# Mutating a nanobody against the copper chaperone PCu(A)C

The starting design was a 126-residue nanobody, modelled against the strands and loops of PCu(A)C, a copper chaperone from Chloroflexota. Every verdict on binding here came from a computed assessment of the interface, and the structures too were predicted rather than measured.

Target sequence, possibly one domain of the protein: MKRTVILLLSVMFLLGACGNKEGMEVSDIWARTSTQGTNSAVYFVIQNHTGMTDELIGAASDSAEAVEIHESRMEGDVMTMSRVSSVVLDPAAKVEFTPGGLHIMLVNLKQDLKAGDEIQVTLQFKNSPDITLTATAREATEMNMNN

Starting nanobody: QVQLVESGGGPVEAGGSLRLSCAASGRTFEVKAMAWFRQAPGKEREFLSVLFVTTELPSIADSVKGRFTMSRDPAKITVYLQMNGLKPEDTAVYYCAASKSGTLKLSVIEEEMDDWGQGTQVTVSS

Predicted complex (target, then binder):
Amino acid sequence: MKRTVILLLSVMFLLGACGNKEGMEVSDIWARTSTQGTNSAVYFVIQNHTGMTDELIGAASDSAEAVEIHESRMEGDVMTMSRVSSVVLDPAAKVEFTPGGLHIMLVNLKQDLKAGDEIQVTLQFKNSPDITLTATAREATEMNMNN
Amino acid sequence: QVQLVESGGGPVEAGGSLRLSCAASGRTFEVKAMAWFRQAPGKEREFLSVLFVTTELPSIADSVKGRFTMSRDPAKITVYLQMNGLKPEDTAVYYCAASKSGTLKLSVIEEEMDDWGQGTQVTVSS
Repeated sequence: MKRTVILLLSVMFLLGACGNKEGMEVSDIWARTSTQGTNSAVYFVIQNHTGMTDELIGAASDSAEAVEIHESRMEGDVMTMSRVSSVVLDPAAKVEFTPGGLHIMLVNLKQDLKAGDEIQVTLQFKNSPDITLTATAREATEMNMNN
Repeated sequence: QVQLVESGGGPVEAGGSLRLSCAASGRTFEVKAMAWFRQAPGKEREFLSVLFVTTELPSIADSVKGRFTMSRDPAKITVYLQMNGLKPEDTAVYYCAASKSGTLKLSVIEEEMDDWGQGTQVTVSS
């Protein structure tokens, strides 16, 4: 009984998009659809309500062989997509993980990720507790197709 | 190593449209970027477009901007080249290429590619 109640409370804090204004608030979390054995990405918005500078230092998910933080940029005629070791989260900062920018890369998916599928993603911080969230898979929207 | 297979080429009349596909197989999790090129008879291979496979932001060559668009399949490592308003000068072998590099300098983009497809012929008649 007591174990079950504790687990349910912990799951409740970890299952939804966090509307909590006292900690790390994560909203609009979704994953791009993709095929087993390929890479995919997770996107979201994160805002640091802790009042102290923190860093996103990693992520985890059982849906992939590895999970990495990546950033895409275009500067002049050079395109880059590289792994970053951390993302600084200043107090009240709102940081967007979007196609063409920061993203959580799911390396080598263990199973197909189809529209509507749900995966668990754990975000790991330097100074804050881990946050486990449910990301729903969607097809990426067309953007900059005719730039 | 990644294998790339282009399809969707063929004859088309001027003003028409074609959609090319490139399917990747093998160690596709190593692929960071996919690109389209073409080679017209007697000419050097020409860059057309490139994207990182986990983003949806293609870079498209000025010579075809507004007529060609690049996209990928939401569910698999397959990229497309939608070609509209085709002209006889678009006649070429069209190649798909893939790169494991996370840094791509567009001015030397052909040298950044690690794997190439065999190509698909597009022939635009007047």

Numbering runs sequentially along each chain and follows no antibody scheme.

The nanobody's CDR3 lay alongside the target like an extra strand, with Gly102, Leu104 and Leu106 making backbone hydrogen bonds to target Met81, Met79 and Asp77, respectively. In CDR2, Val50 and Phe52 together covered those methionines, while Thr54 sat against target Met105. Phe29 in CDR1 hydrogen-bonded to target Asn39, and the framework around Pro74 touched nearby target loops.

Each step mutated the template, meaning the best design so far, and was compared with it.

## Step 1: Thr55Tyr + Ser107Asn

Here's what Thr55Tyr + Ser107Asn did to this binder: it lowered predicted affinity. In CDR2, Thr55 had rested on target Gly100, and tyrosine also reached target Ser72 and Pro99. In CDR3, however, Asn107 only grazed target Asp77, which serine had hydrogen-bonded, and binder Lys105 lost its contacts. That loosening may have outweighed the ring's extra reach. The starting design remained the template.

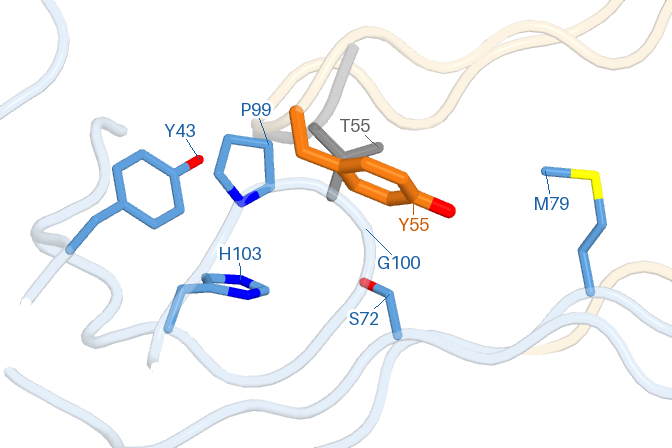
Thr55Tyr, with the old side chain gray, the new one orange, and target residues including Ser72, Pro99 and Gly100 blue. These views use one predicted model apiece and draw its polar contacts as dashes; some don't hold up in repeat predictions, and the text doesn't count them.

## Step 2: Phe29Leu + Leu106Pro

As far as predicted binding went, Phe29Leu + Leu106Pro was severely detrimental. Phe29 had bonded to target Asn39, and Leu106 had paired with target Asp77 while leaning on target Met79. The variant could not be placed reliably. Proline lacks a backbone NH and may have disrupted the strand pairing, though neither mutation was tested alone.

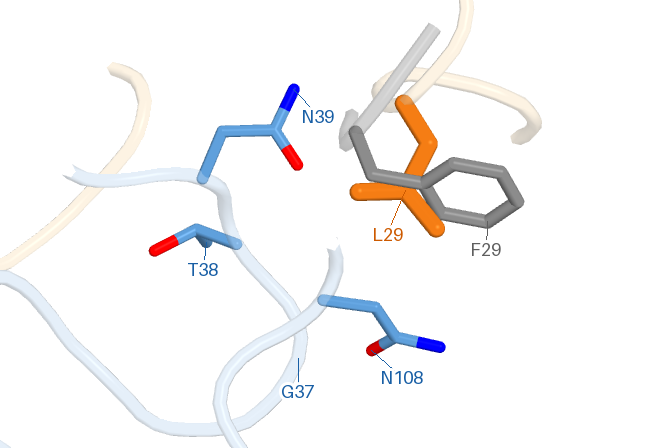
Phe29Leu beside target Gly37, Thr38, Asn39 and Asn108.

## Step 3: Ser107Lys

Put simply, Ser107Lys was predicted to leave the binder sticking about as tightly as before. Lysine replaced serine's hydrogen bonds to target Asp77 with a salt bridge, while binder Lys105 let go of target Asp77 and Val78. Gain and loss plausibly cancelled, and the mutation was not kept.

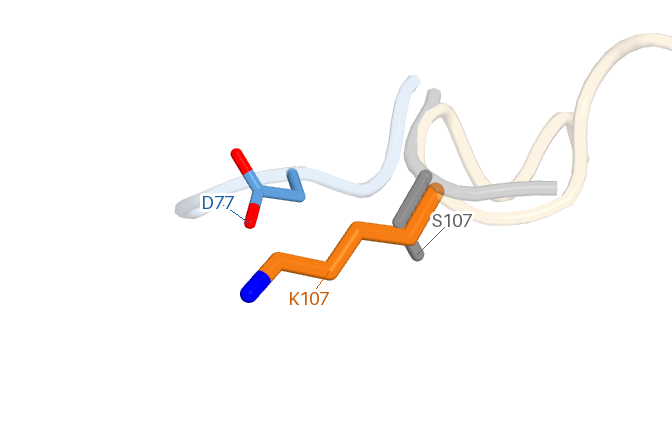
Ser107Lys next to target Asp77.

## Step 4: Leu57Gln + Leu106Tyr

When it came to Leu57Gln + Leu106Tyr, modelled binding got much worse. Leu57 in CDR2 had touched target Pro99, Gly100 and Asn144, and Leu106 had lain against target Asp77 and Met79. No dependable pose emerged. Lost hydrophobic contact or crowding by the tyrosine could each have been responsible.

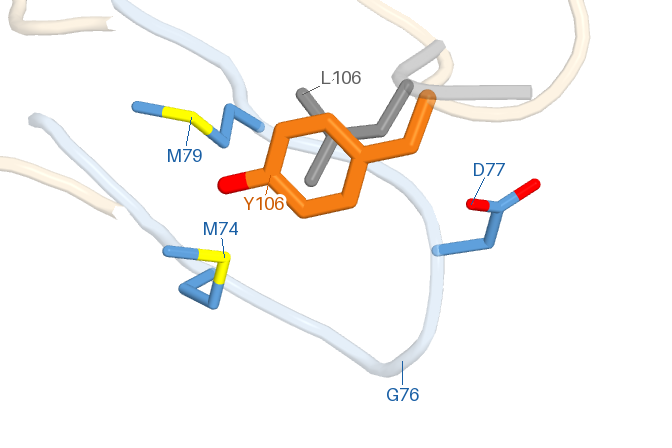
Leu106Tyr near target Met74, Asp77 and Met79.

## Step 5: Phe29Leu + Thr55Tyr

With Phe29Leu + Thr55Tyr engineered in, the target was predicted to find the nanobody a looser partner. Leu29 lost the hydrogen bond to target Asn39 and merely brushed target Gly37. Tyr55 settled against target Glu71, Ser72, Met81 and His103, while framework Pro74 and Ile77 lost their holds on target Thr33 and Thr38. Both Tyr55 variants thus shed contacts elsewhere, hinting that the ring shifted the binder.

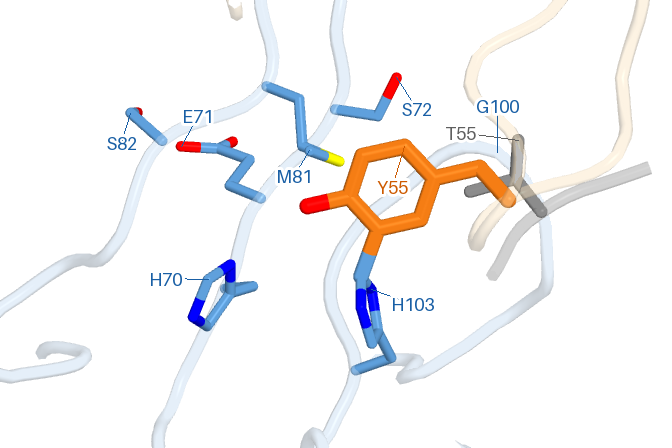
Thr55Tyr among target Glu71, Ser72, Met81 and His103.

## Step 6: Val50Gly + Leu104Ile

The Val50Gly + Leu104Ile change seemed to hurt predicted binding. Glycine removed the side chain that had rested on target Met79, and isoleucine put a branch beside the CDR3 backbone paired with that same residue. Poorer packing there is a reasonable guess, but the new pose was uncertain.

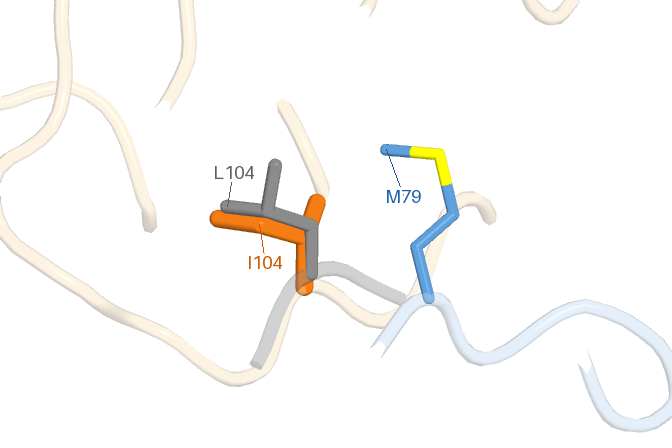
Leu104Ile beside target Met79.

## Step 7: Thr54Lys

Here's what Thr54Lys did: it sharply lowered predicted affinity. Threonine had hydrogen-bonded to target Tyr43 and His103 and nestled against target Met105. The variant had no trustworthy placement, but a long, charged side chain probably suited this compact, partly hydrophobic spot badly.

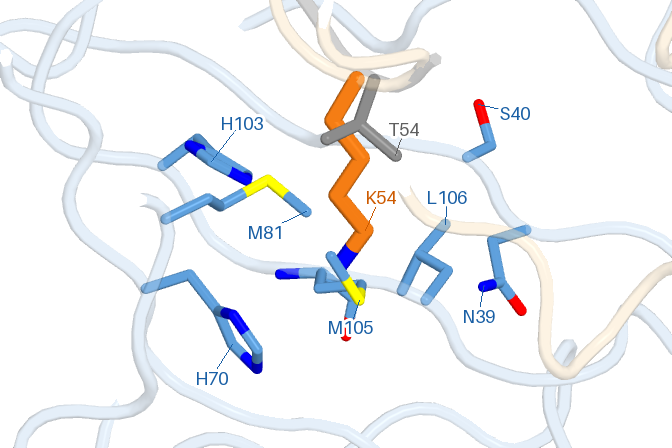
Thr54Lys laid onto the template's pose, near target Asn39, His103 and Met105.

## Step 8: Phe52Tyr + Thr55Ser

For computed binding, Phe52Tyr + Thr55Ser was detrimental. Phe52 had spanned target Met79, Thr80 and Met81, where an added hydroxyl might be costly to bury. Serine also removed a methyl group near target Gly100. With the pose unresolved and both mutations made together, the cause stayed open.

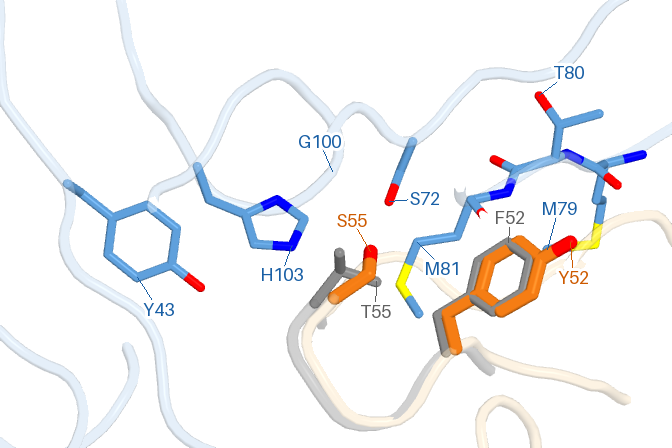
Phe52Tyr + Thr55Ser with target Met79, Thr80, Met81 and Gly100.

## Step 9: Gly102Leu

Put simply, Gly102Leu made the binder stick less tightly in the prediction. Gly102 had paired with the backbone of target Met81, and the leucine variant found no convincing position. Glycine fits tight spaces and adopts unusual backbone angles, either of which CDR3 may have needed.

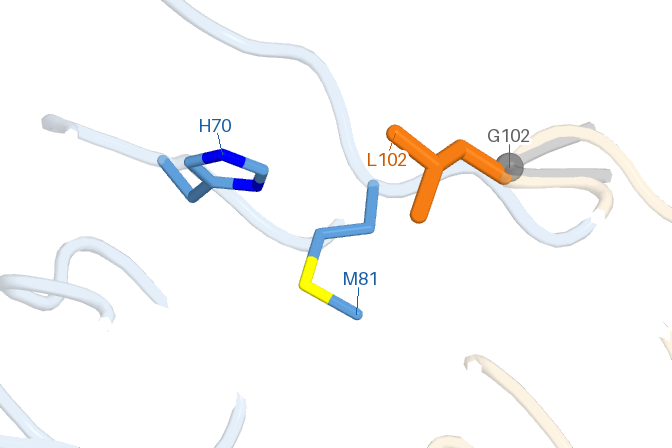
Gly102Leu near target His70 and Met81.

## Step 10: Gly102Gln

With Gly102Gln, predicted binding got worse. The model was too uncertain to show whether the bond to target Met81 survived. Since polar and greasy replacements both lost ground, the likely problem was having a sizeable side chain here at all.

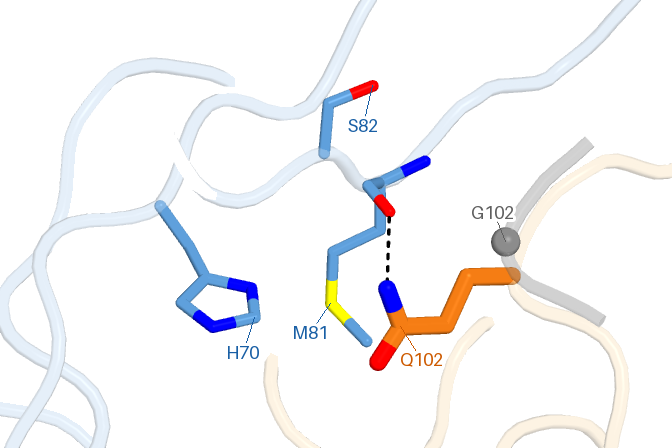
Gly102Gln near target His70, Met81 and Ser82.

## Step 11: Lys105Gln

With Lys105Gln built in, the nanobody was predicted to be an essentially unchanged partner. Glutamine kept this CDR3 position's contact with target Val78 but dropped target Asp77. Elsewhere, binder Phe29 gained contact with target Thr38, and binder Arg72 bonded to target Ser34. The positive charge looked dispensable, but the template stayed as it was.

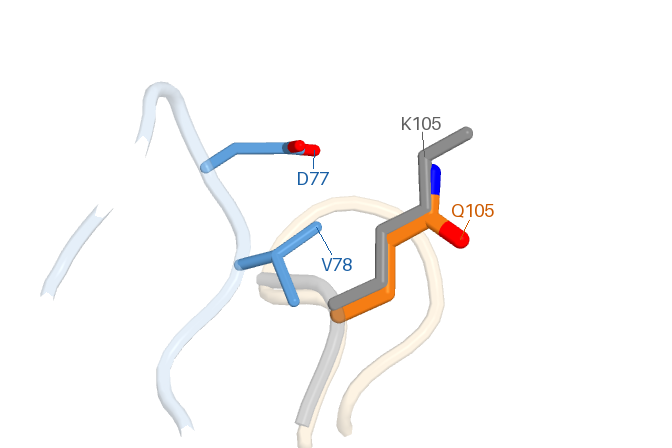
Lys105Gln beside target Asp77 and Val78.

## Step 12: Thr54Leu + Gly102Glu

The Thr54Leu + Gly102Glu change appeared to hurt modelled binding. It put larger side chains where the template met target Met105 and Met81, and left the new contacts unclear. Losing Gly102 had been harmful by itself, so this step said little about leucine.

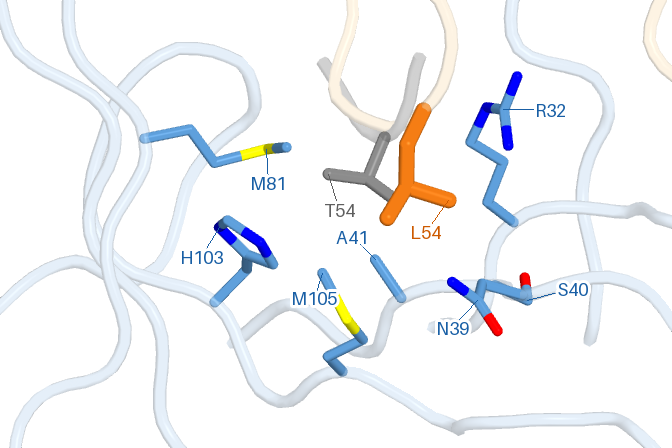
Thr54Leu among target Asn39, Ala41, His103 and Met105.

## Step 13: Lys105Met

What Lys105Met did was lower predicted affinity. Lysine had lain against target Asp77 and Val78, and the variant gave no reliable pose, so contacts did not explain the drop. Given that glutamine was tolerated, this position may prefer a polar tip.

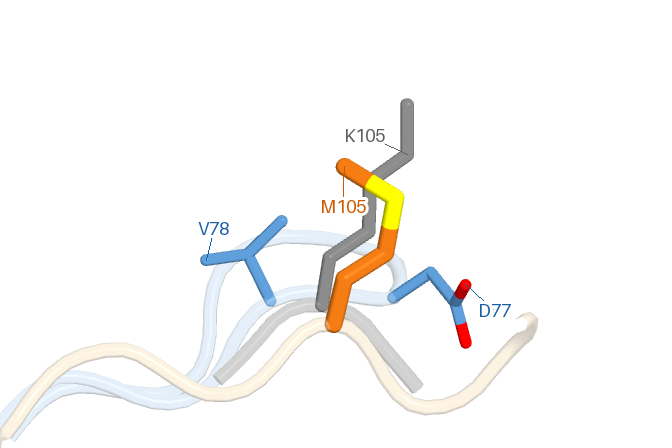
Lys105Met beside target Asp77 and Val78.

## Step 14: Thr28Leu

As far as predicted binding went, Thr28Leu was beneficial. In CDR1, threonine had only skimmed target Gly37 and Thr38. Leucine settled onto target Thr38, and neighbouring binder Phe29 joined it there while gaining a backbone-to-backbone hydrogen bond with target Gly37. The longer hydrophobic side chain apparently helped seat CDR1 on this loop. This variant became the template.

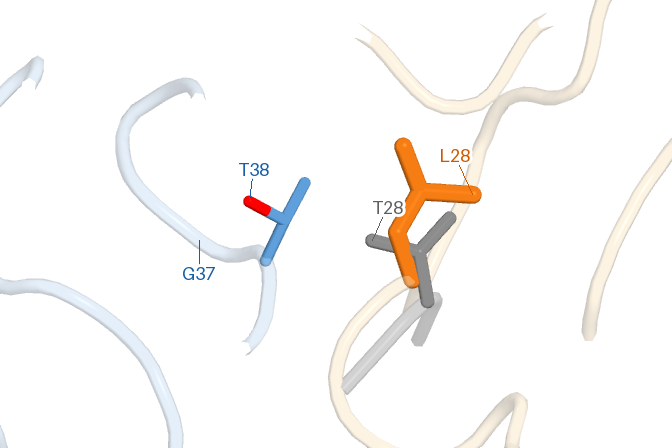
Thr28Leu beside target Gly37 and Thr38.

## Step 15: Pro58Gln + Lys105Arg

Put simply, Pro58Gln + Lys105Arg was predicted to make the binder stick more tightly. Pro58 in CDR2 had made no consistent contact, and glutamine only lightly touched target Met74 and Met79. Next door, binder Leu57 moved from target Gly100 to target Ser72 and Arg73. Arg105 retained target Val78 but not Asp77, binder Leu106 came off target Met79, and binder Ser107 lost a backbone hydrogen bond to target Asp77.

These mixed changes did not clearly explain the gain. Removing proline may have let CDR2 resettle, but neither mutation was isolated. Both joined the template.

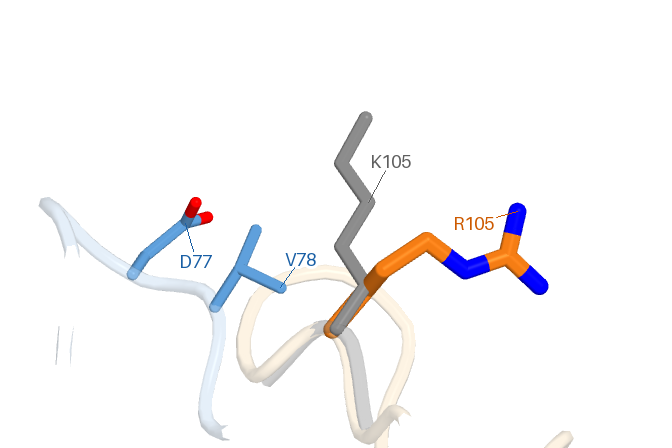
Lys105Arg beside target Asp77 and Val78.

## Step 16: Thr54Val + Leu57Met

When it came to Thr54Val + Leu57Met, computed binding got better. In this template, Thr54 touched target Met105 without its original hydrogen bonds. Valine, similar in shape but nonpolar, kept that contact, added target Asn39, Ser40 and Ala41, and made a backbone hydrogen bond to target Arg32.

Met57 retained leucine's contacts with target Ser72, Arg73 and Met79 and extended to target Met74. Framework Ala75 also gained a hydrogen bond to target Ser34. Closer packing at either mutated site could have helped, and both mutations were kept.

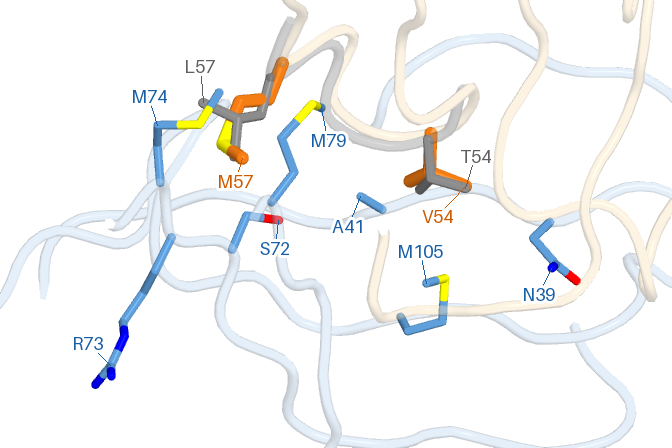
Thr54Val + Leu57Met with target Asn39, Ala41, Met74, Met79 and Met105.

## The resulting design

The best design carried Thr28Leu + Thr54Val + Leu57Met + Pro58Gln + Lys105Arg. Its predicted binding was far better than the starting design's, and its interface was modelled with confidence.

Final nanobody: QVQLVESGGGPVEAGGSLRLSCAASGRLFEVKAMAWFRQAPGKEREFLSVLFVVTEMQSIADSVKGRFTMSRDPAKITVYLQMNGLKPEDTAVYYCAASKSGTLRLSVIEEEMDDWGQGTQVTVSS

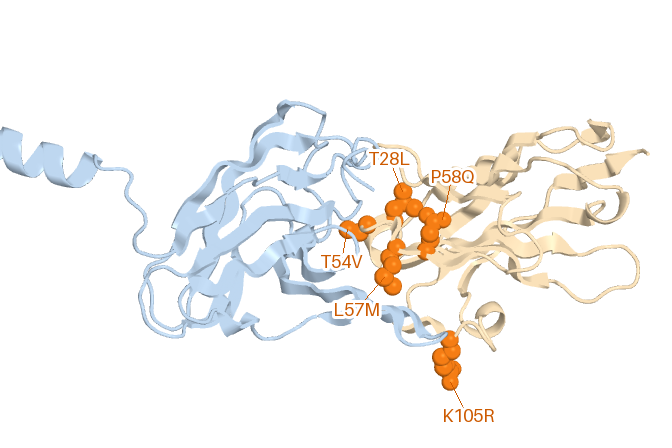
The final complex, with the target pale blue, the binder pale orange and the mutated side chains as orange spheres.

## What this target wants from a binder

The predictions favored a CDR3 that paired its backbone with target Asp77, Met79 and Met81 through binder positions 106, 104 and 102, with glycine at 102. Hydrophobic Val50 and Phe52 covered the same methionines. Binder position 105 accepted long side chains with polar ends, while a salt bridge from 107 brought no net gain.

Around that core, they favored leucine at binder position 28, working with Phe29 against target Thr38. In CDR2, the preferred combination was compact valine at 54, flexible, hydrophobic methionine at 57 and glutamine at 58, although each arrived as part of a pair.

The clearest things to avoid in the binder were lysine at 54, sizeable side chains at 102 and methionine at 105. Paired mutations also cast suspicion on tyrosine at 55, proline or tyrosine at 106, and the replacements tried for Phe29, Val50 and Phe52.